Mutating a minibinder against a Clostridium DNA-binding protein

The starting design is an 81-residue minibinder that lays one strand and one helix against its target, a DNA-binding protein from Clostridium. Nothing here has been assayed: the structures and all effects on binding are computed predictions.

Target: MAEIKDRLKCERLRKDLNQTELAKFLNVSKQTVSNWENGNRIPDTLTLSKLADFFNCSVDYILGRSENRNGIISKANIDGSNYEFELDKSIFPNGITREQMINYIKELEDRNKELEKEAEISRKLKEAGFDFNPDK

Starting binder: MEELLKFIFKLIPEVIKNLGKSVTIKFSDGTEAESKWDPEENSAEAKAEVEFEGLEIQIFIRVKPDENGKLNIKVIVELLN

The binder's fifth strand pairs with a target strand, with Leu71, Ile73, Val75 and Val77 making backbone hydrogen bonds along target Asn82, Glu84, Glu86 and Asp88. Beside it, the binder's first helix covers a largely hydrophobic surface. Its Leu5 rests against target Phe92, Ile96 and Tyr104, and its Phe9 sits among target Phe85, Ile96, Met101, Tyr104 and Ile105. Each trial mutates the parent sequence, meaning the best binder so far, and is compared with it.

If Ile73Asn is applied to the binder, binding is predicted to go down. The asparagine keeps the strand pairing and the contact with target Tyr83, and even adds a hydrogen bond to the backbone of target Asn82. Presumably that does not repay the loss of a hydrocarbon side chain beside an aromatic ring.

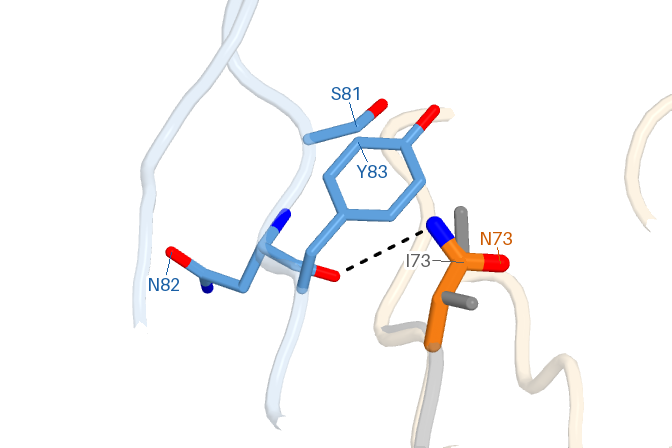
Ile73Asn, with the old side chain in gray, the new one in orange, and target Ser81, Asn82 and Tyr83 in blue. Each close-up shows one of several predicted models, with close polar atoms joined by dashes; the discussion ignores those that don't recur across predictions.

A quick look at Lys6Tyr with Ile8Thr: the pair seems to hurt predicted binding. Binder position 6 leaves target Tyr104 for Leu108, while position 8 only grazes target Phe85 before and after. Either the lost lysine contact or a more polar helix face could be responsible.

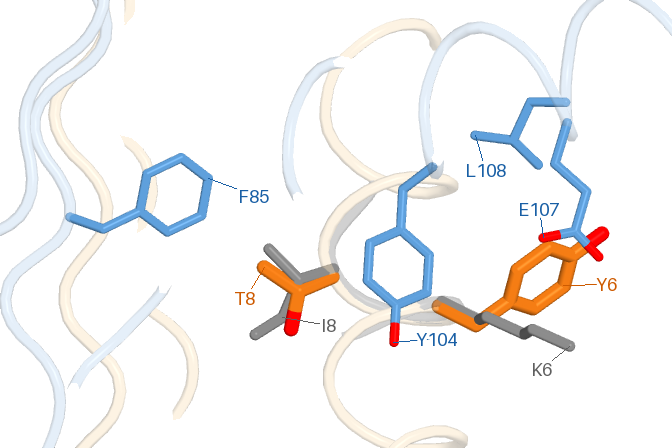
Lys6Tyr and Ile8Thr, with target Phe85, Tyr104, Glu107 and Leu108.

Modelled binding strength for the Asn72His variant is lower than for the parent sequence. Histidine hydrogen-bonds to target Asn82 as the asparagine does, and also leans against it. Binder Lys74 loses its packing against target Glu84, but the contacts offer no clear explanation.

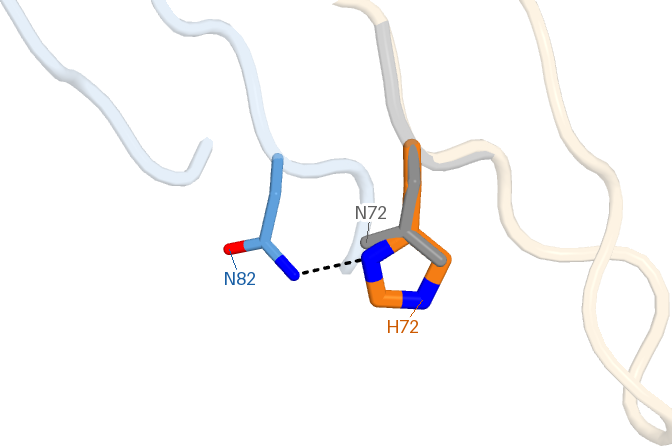
Asn72His beside target Asn82.

The variant carrying Leu5Asn and Lys70Asn shows poorer predicted binding. Binder Asn5 gains a hydrogen bond to target Tyr104 and still meets Phe92, but no longer reaches Ile96. Binder Asn70 stays against target Gly80 without the lysine's hydrogen bond to the Asp79 backbone. An amide is probably costly on so greasy a patch, though either mutation may contribute.

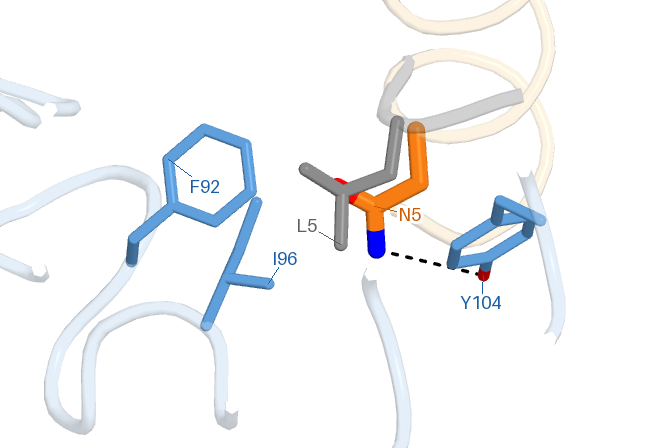
Leu5Asn, with target Phe92, Ile96 and Tyr104.

So, Val75Tyr versus the parent sequence: the variant is expected to bind far more weakly. The valine sits in the middle of the paired strand, against target Phe85, and with tyrosine there the binder cannot be placed reliably. The likely reading is that a large ring has no room in this space.

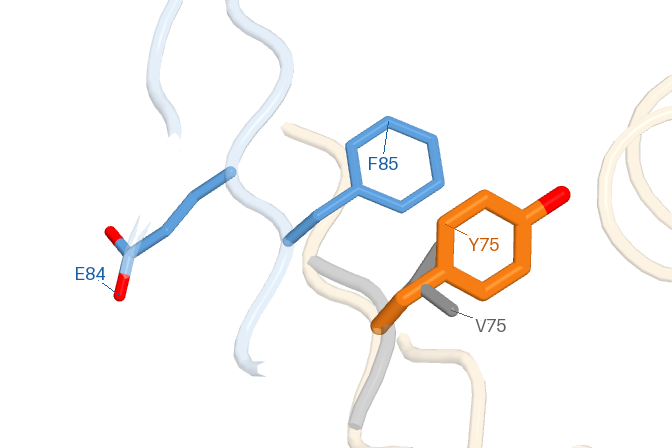
Val75Tyr laid onto the parent's pose, with target Glu84 and Phe85.

If Lys6Glu and Lys74Trp go in together, predicted binding falls. Binder position 6 lets go of target Tyr104 and finds no lasting partner, while the tryptophan touches target Glu84 but cannot replace the lysine's salt bridge. The whole binder shifts, bringing its Glu41 into a salt bridge with target Lys9 and its Glu45 against target Leu13. Removing positive charge near acidic target residues may be what unsettles it.

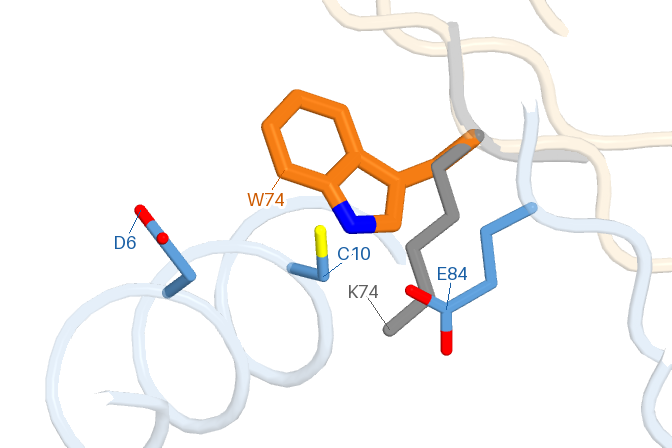
Lys74Trp, with target Asp6, Cys10 and Glu84.

Checking Pro13Val with Val77Pro: together they seem to weaken modelled binding. Binder Val13 meets target Leu108 just as the proline does. Binder Pro77 lies against target Leu87 and Phe92, but the backbone hydrogen bonds to Glu86 and Asp88 are gone. Proline has no amide hydrogen to donate and fits strands poorly, so broken pairing is the natural suspect, although it is not tested alone.

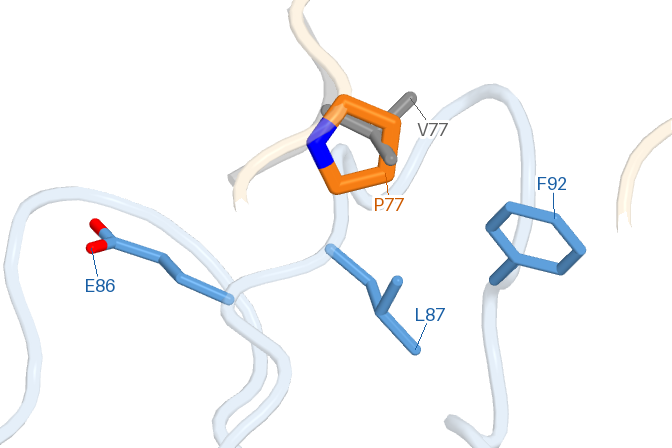
Val77Pro, with target Glu86, Leu87 and Phe92.

For Phe9Asn with Leu79Thr, computed binding strength is far lower than for the parent sequence. No trustworthy arrangement of the complex emerges. The mutations remove both the ring nestled between the target's strand and helix and the leucine that covers target Ile91, so the binder probably has too little hydrophobic surface left to seat itself.

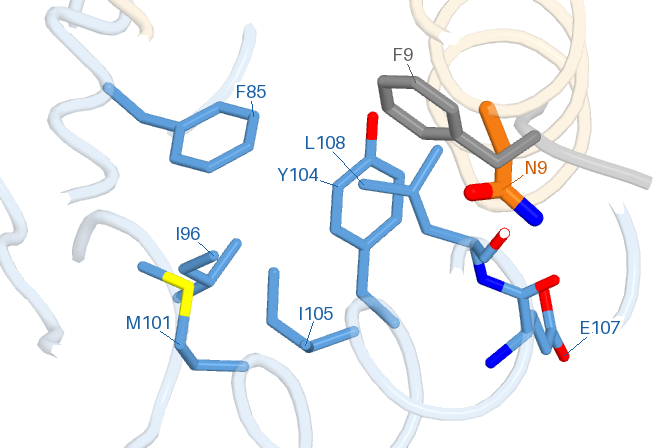
Phe9Asn, with target residues including Phe85, Ile96, Met101, Tyr104 and Ile105.

The Pro13Arg variant shows better predicted binding. Where the proline simply touches target Leu108, the arginine reaches a turn further along the target helix to lie against Asn112 and hydrogen-bond to it. The gain may come from that polar contact, from relieving the binder's helix of a proline, or both. Binder Lys74 loses its packing against target Glu84 here too, so that contact seems dispensable. Arg13 joins the parent sequence.

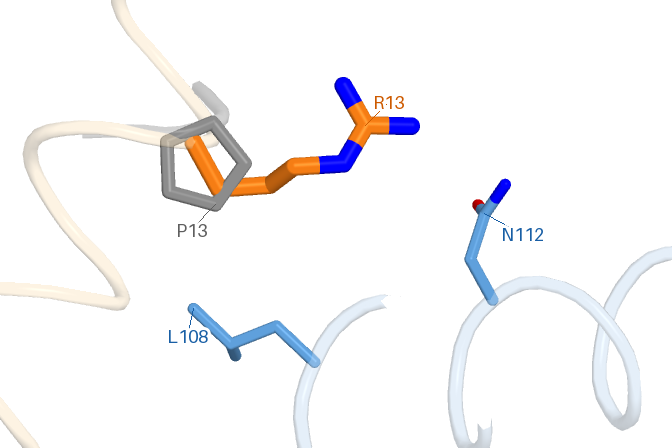
Pro13Arg, with target Leu108 and Asn112.

So, Glu2Asp with Phe60Pro versus this new parent sequence: the variant is predicted to bind tighter. Binder Glu2 hardly reaches target Tyr104, whereas the shorter aspartate settles against it and forms a hydrogen bond. Binder position 60, in the fourth strand, has no persistent target contact in either form. Elsewhere, binder Val77 picks up target Phe92, while binder Lys74 loses its salt bridge to target Glu84 and binder Ile76 leaves target Glu86. The aspartate is the visible explanation, but an indirect effect of the proline cannot be excluded. Both mutations are carried forward.

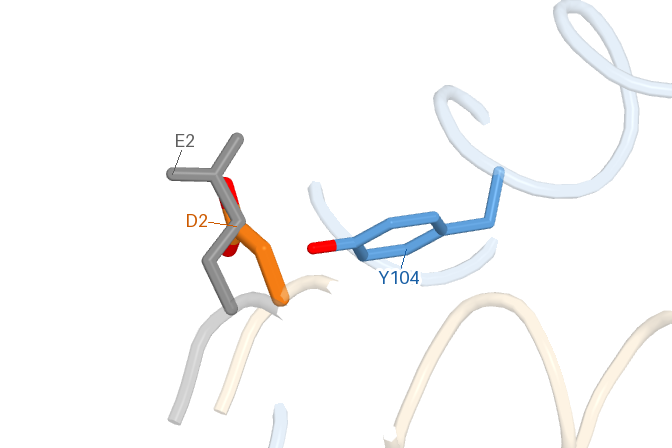
Glu2Asp beside target Tyr104.

If Ile73Ser is introduced, binding is expected to drop sharply. The backbone bonds to target Asn82 and Glu84 survive, as does contact with Tyr83, so the contacts alone do not explain the size of the loss. As with asparagine, a polar group is probably a poor substitute for isoleucine's hydrophobic bulk.

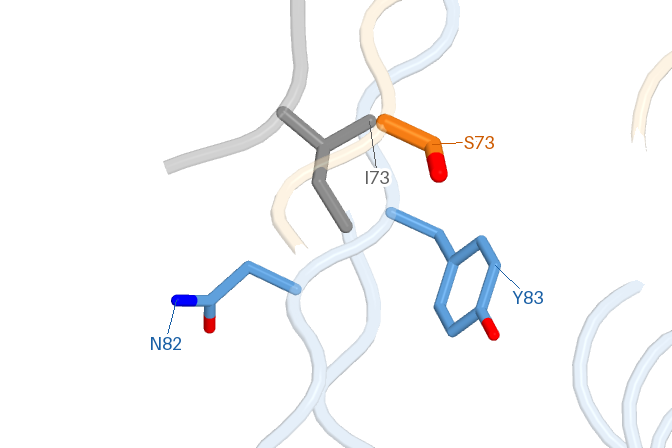
Ile73Ser, with target Asn82 and Tyr83.

A quick pass on Val50Ile with Val75Ile: the combination seems to hurt computed binding. Binder Ile75 preserves the strand pairing and the contact with target Phe85, and binder Ile76 regains target Glu86. Binder position 50, in the third strand, makes no consistent target contact either way. Nothing at the interface accounts for the decline, though the added bulk might crowd the binder's own fold.

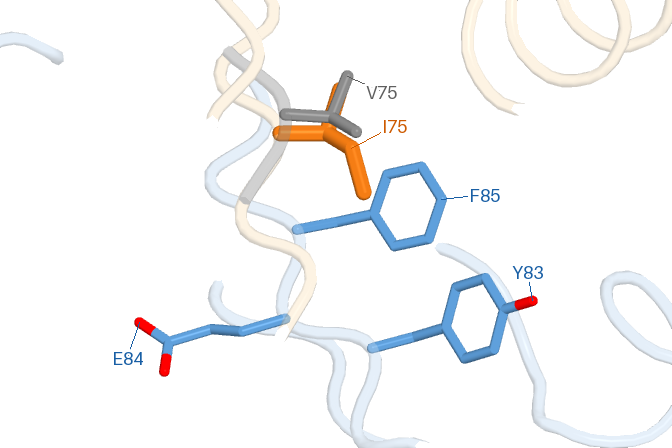
Val75Ile, with target Tyr83, Glu84 and Phe85.

Predicted binding strength for the Ile73Ala variant is below that of the parent sequence. Alanine retains the backbone bonds and still touches target Tyr83. Further off, binder Ile76 gains target Glu86, and binder Lys6 loses a salt bridge that it makes to target Glu107 in the parent. Since alanine is nonpolar, this suggests that size and shape matter here as well as polarity.

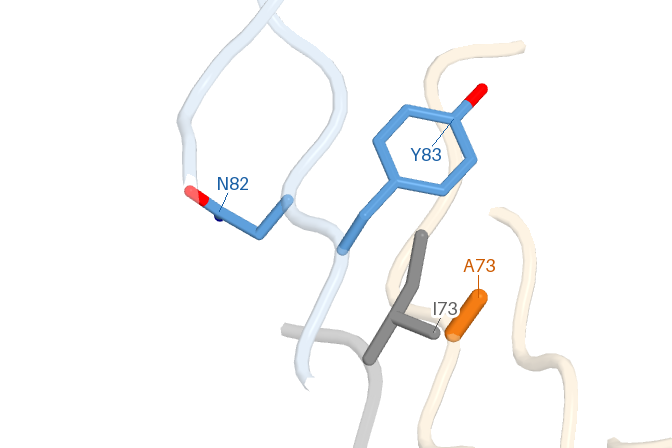
Ile73Ala, with target Asn82 and Tyr83.

The variant with Leu5Tyr and Asn72Gly shows essentially unchanged binding in the prediction. The tyrosine keeps the leucine's partners, adds target Leu87 and hydrogen-bonds to the backbone of target Gly95. The glycine gives up the hydrogen bond to target Asn82. Nearby, binder Phe9 regains target Ile96 as binder Ile12 leaves target Phe85. Gains and losses may cancel, or neither mutation may matter much. The parent sequence stays.

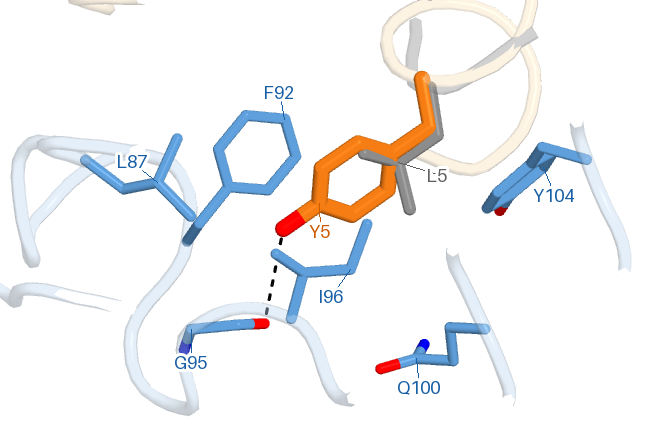
Leu5Tyr, with target Leu87, Phe92, Gly95, Ile96, Gln100 and Tyr104.

So, Trp37Tyr with Val75Ile versus the parent sequence: they are predicted to bind about the same, and neither mutation is kept. Binder position 37, in the second strand, has no regular partner on the target, and Ile75 again does what valine does against target Phe85. This hints that isoleucine is tolerated and that Val50Ile lies behind the earlier loss, though Val75Ile is never tested alone.

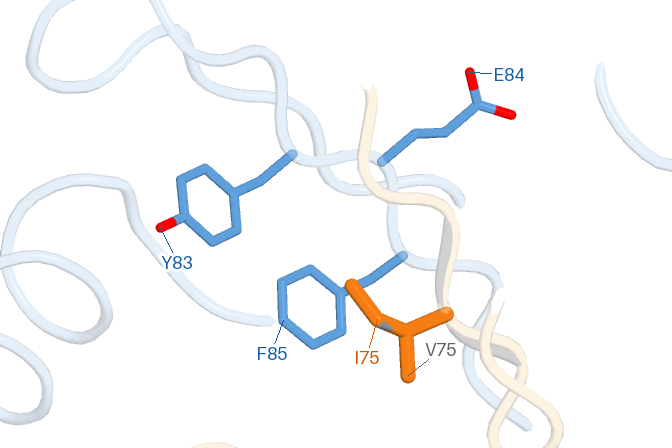
Val75Ile beside target Tyr83, Glu84 and Phe85.

If Phe9Glu and Leu79Ser are applied, modelled binding goes down steeply. The glutamate abandons target Phe85, Met101, Tyr104 and Ile105 for a salt bridge with Arg111. The serine stays against target Ile91 and makes a backbone hydrogen bond with Asp88. Binder Lys70 and Lys74 gain salt bridges, while binder Asp2, Lys6 and Ile8 lose interactions along the helix. New charge pairs apparently cannot make up for a vacated hydrophobic pocket.

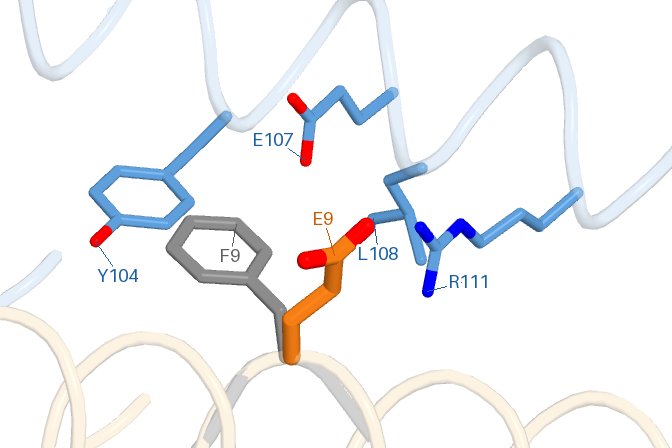
Phe9Glu, with target Tyr104, Glu107, Leu108 and Arg111.

The best design overall carries Glu2Asp, Pro13Arg and Phe60Pro. It is predicted to bind far better than the starting design, and its interface is modelled with confidence.

Final binder: MDELLKFIFKLIREVIKNLGKSVTIKFSDGTEAESKWDPEENSAEAKAEVEFEGLEIQIPIRVKPDENGKLNIKVIVELLN

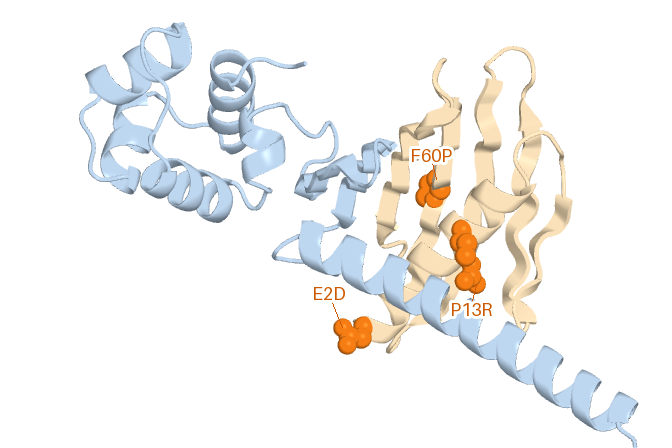
The final complex, with the target in pale blue, the binder in pale orange and the side chains that differ from the start as orange spheres.

Against this target, the predictions favor a binder strand with unbroken backbone pairing from target Asn82 to Asp88. On that strand they prefer a bulky hydrophobic residue at position 73, where isoleucine beats asparagine, serine and alanine. Position 75 suits valine, or perhaps isoleucine, but not tyrosine, and position 77 appears to need a residue that can pair, which argues against proline. Asparagine does better than histidine at 72.

On the binder's helix, the predictions favor phenylalanine at 9 and a large, mostly nonpolar side chain at 5, flanked by polar contacts from arginine at 13 to target Asn112 and, less certainly, from aspartate at 2 to target Tyr104. Binder Lys6 and the strand's Leu79 also look worth keeping, although positions 5, 6, 9 and 79 are only ever changed in pairs. Above all, the predictions argue against trading hydrophobic packing in the middle of this interface for polar groups, even when those groups find a new hydrogen bond or salt bridge.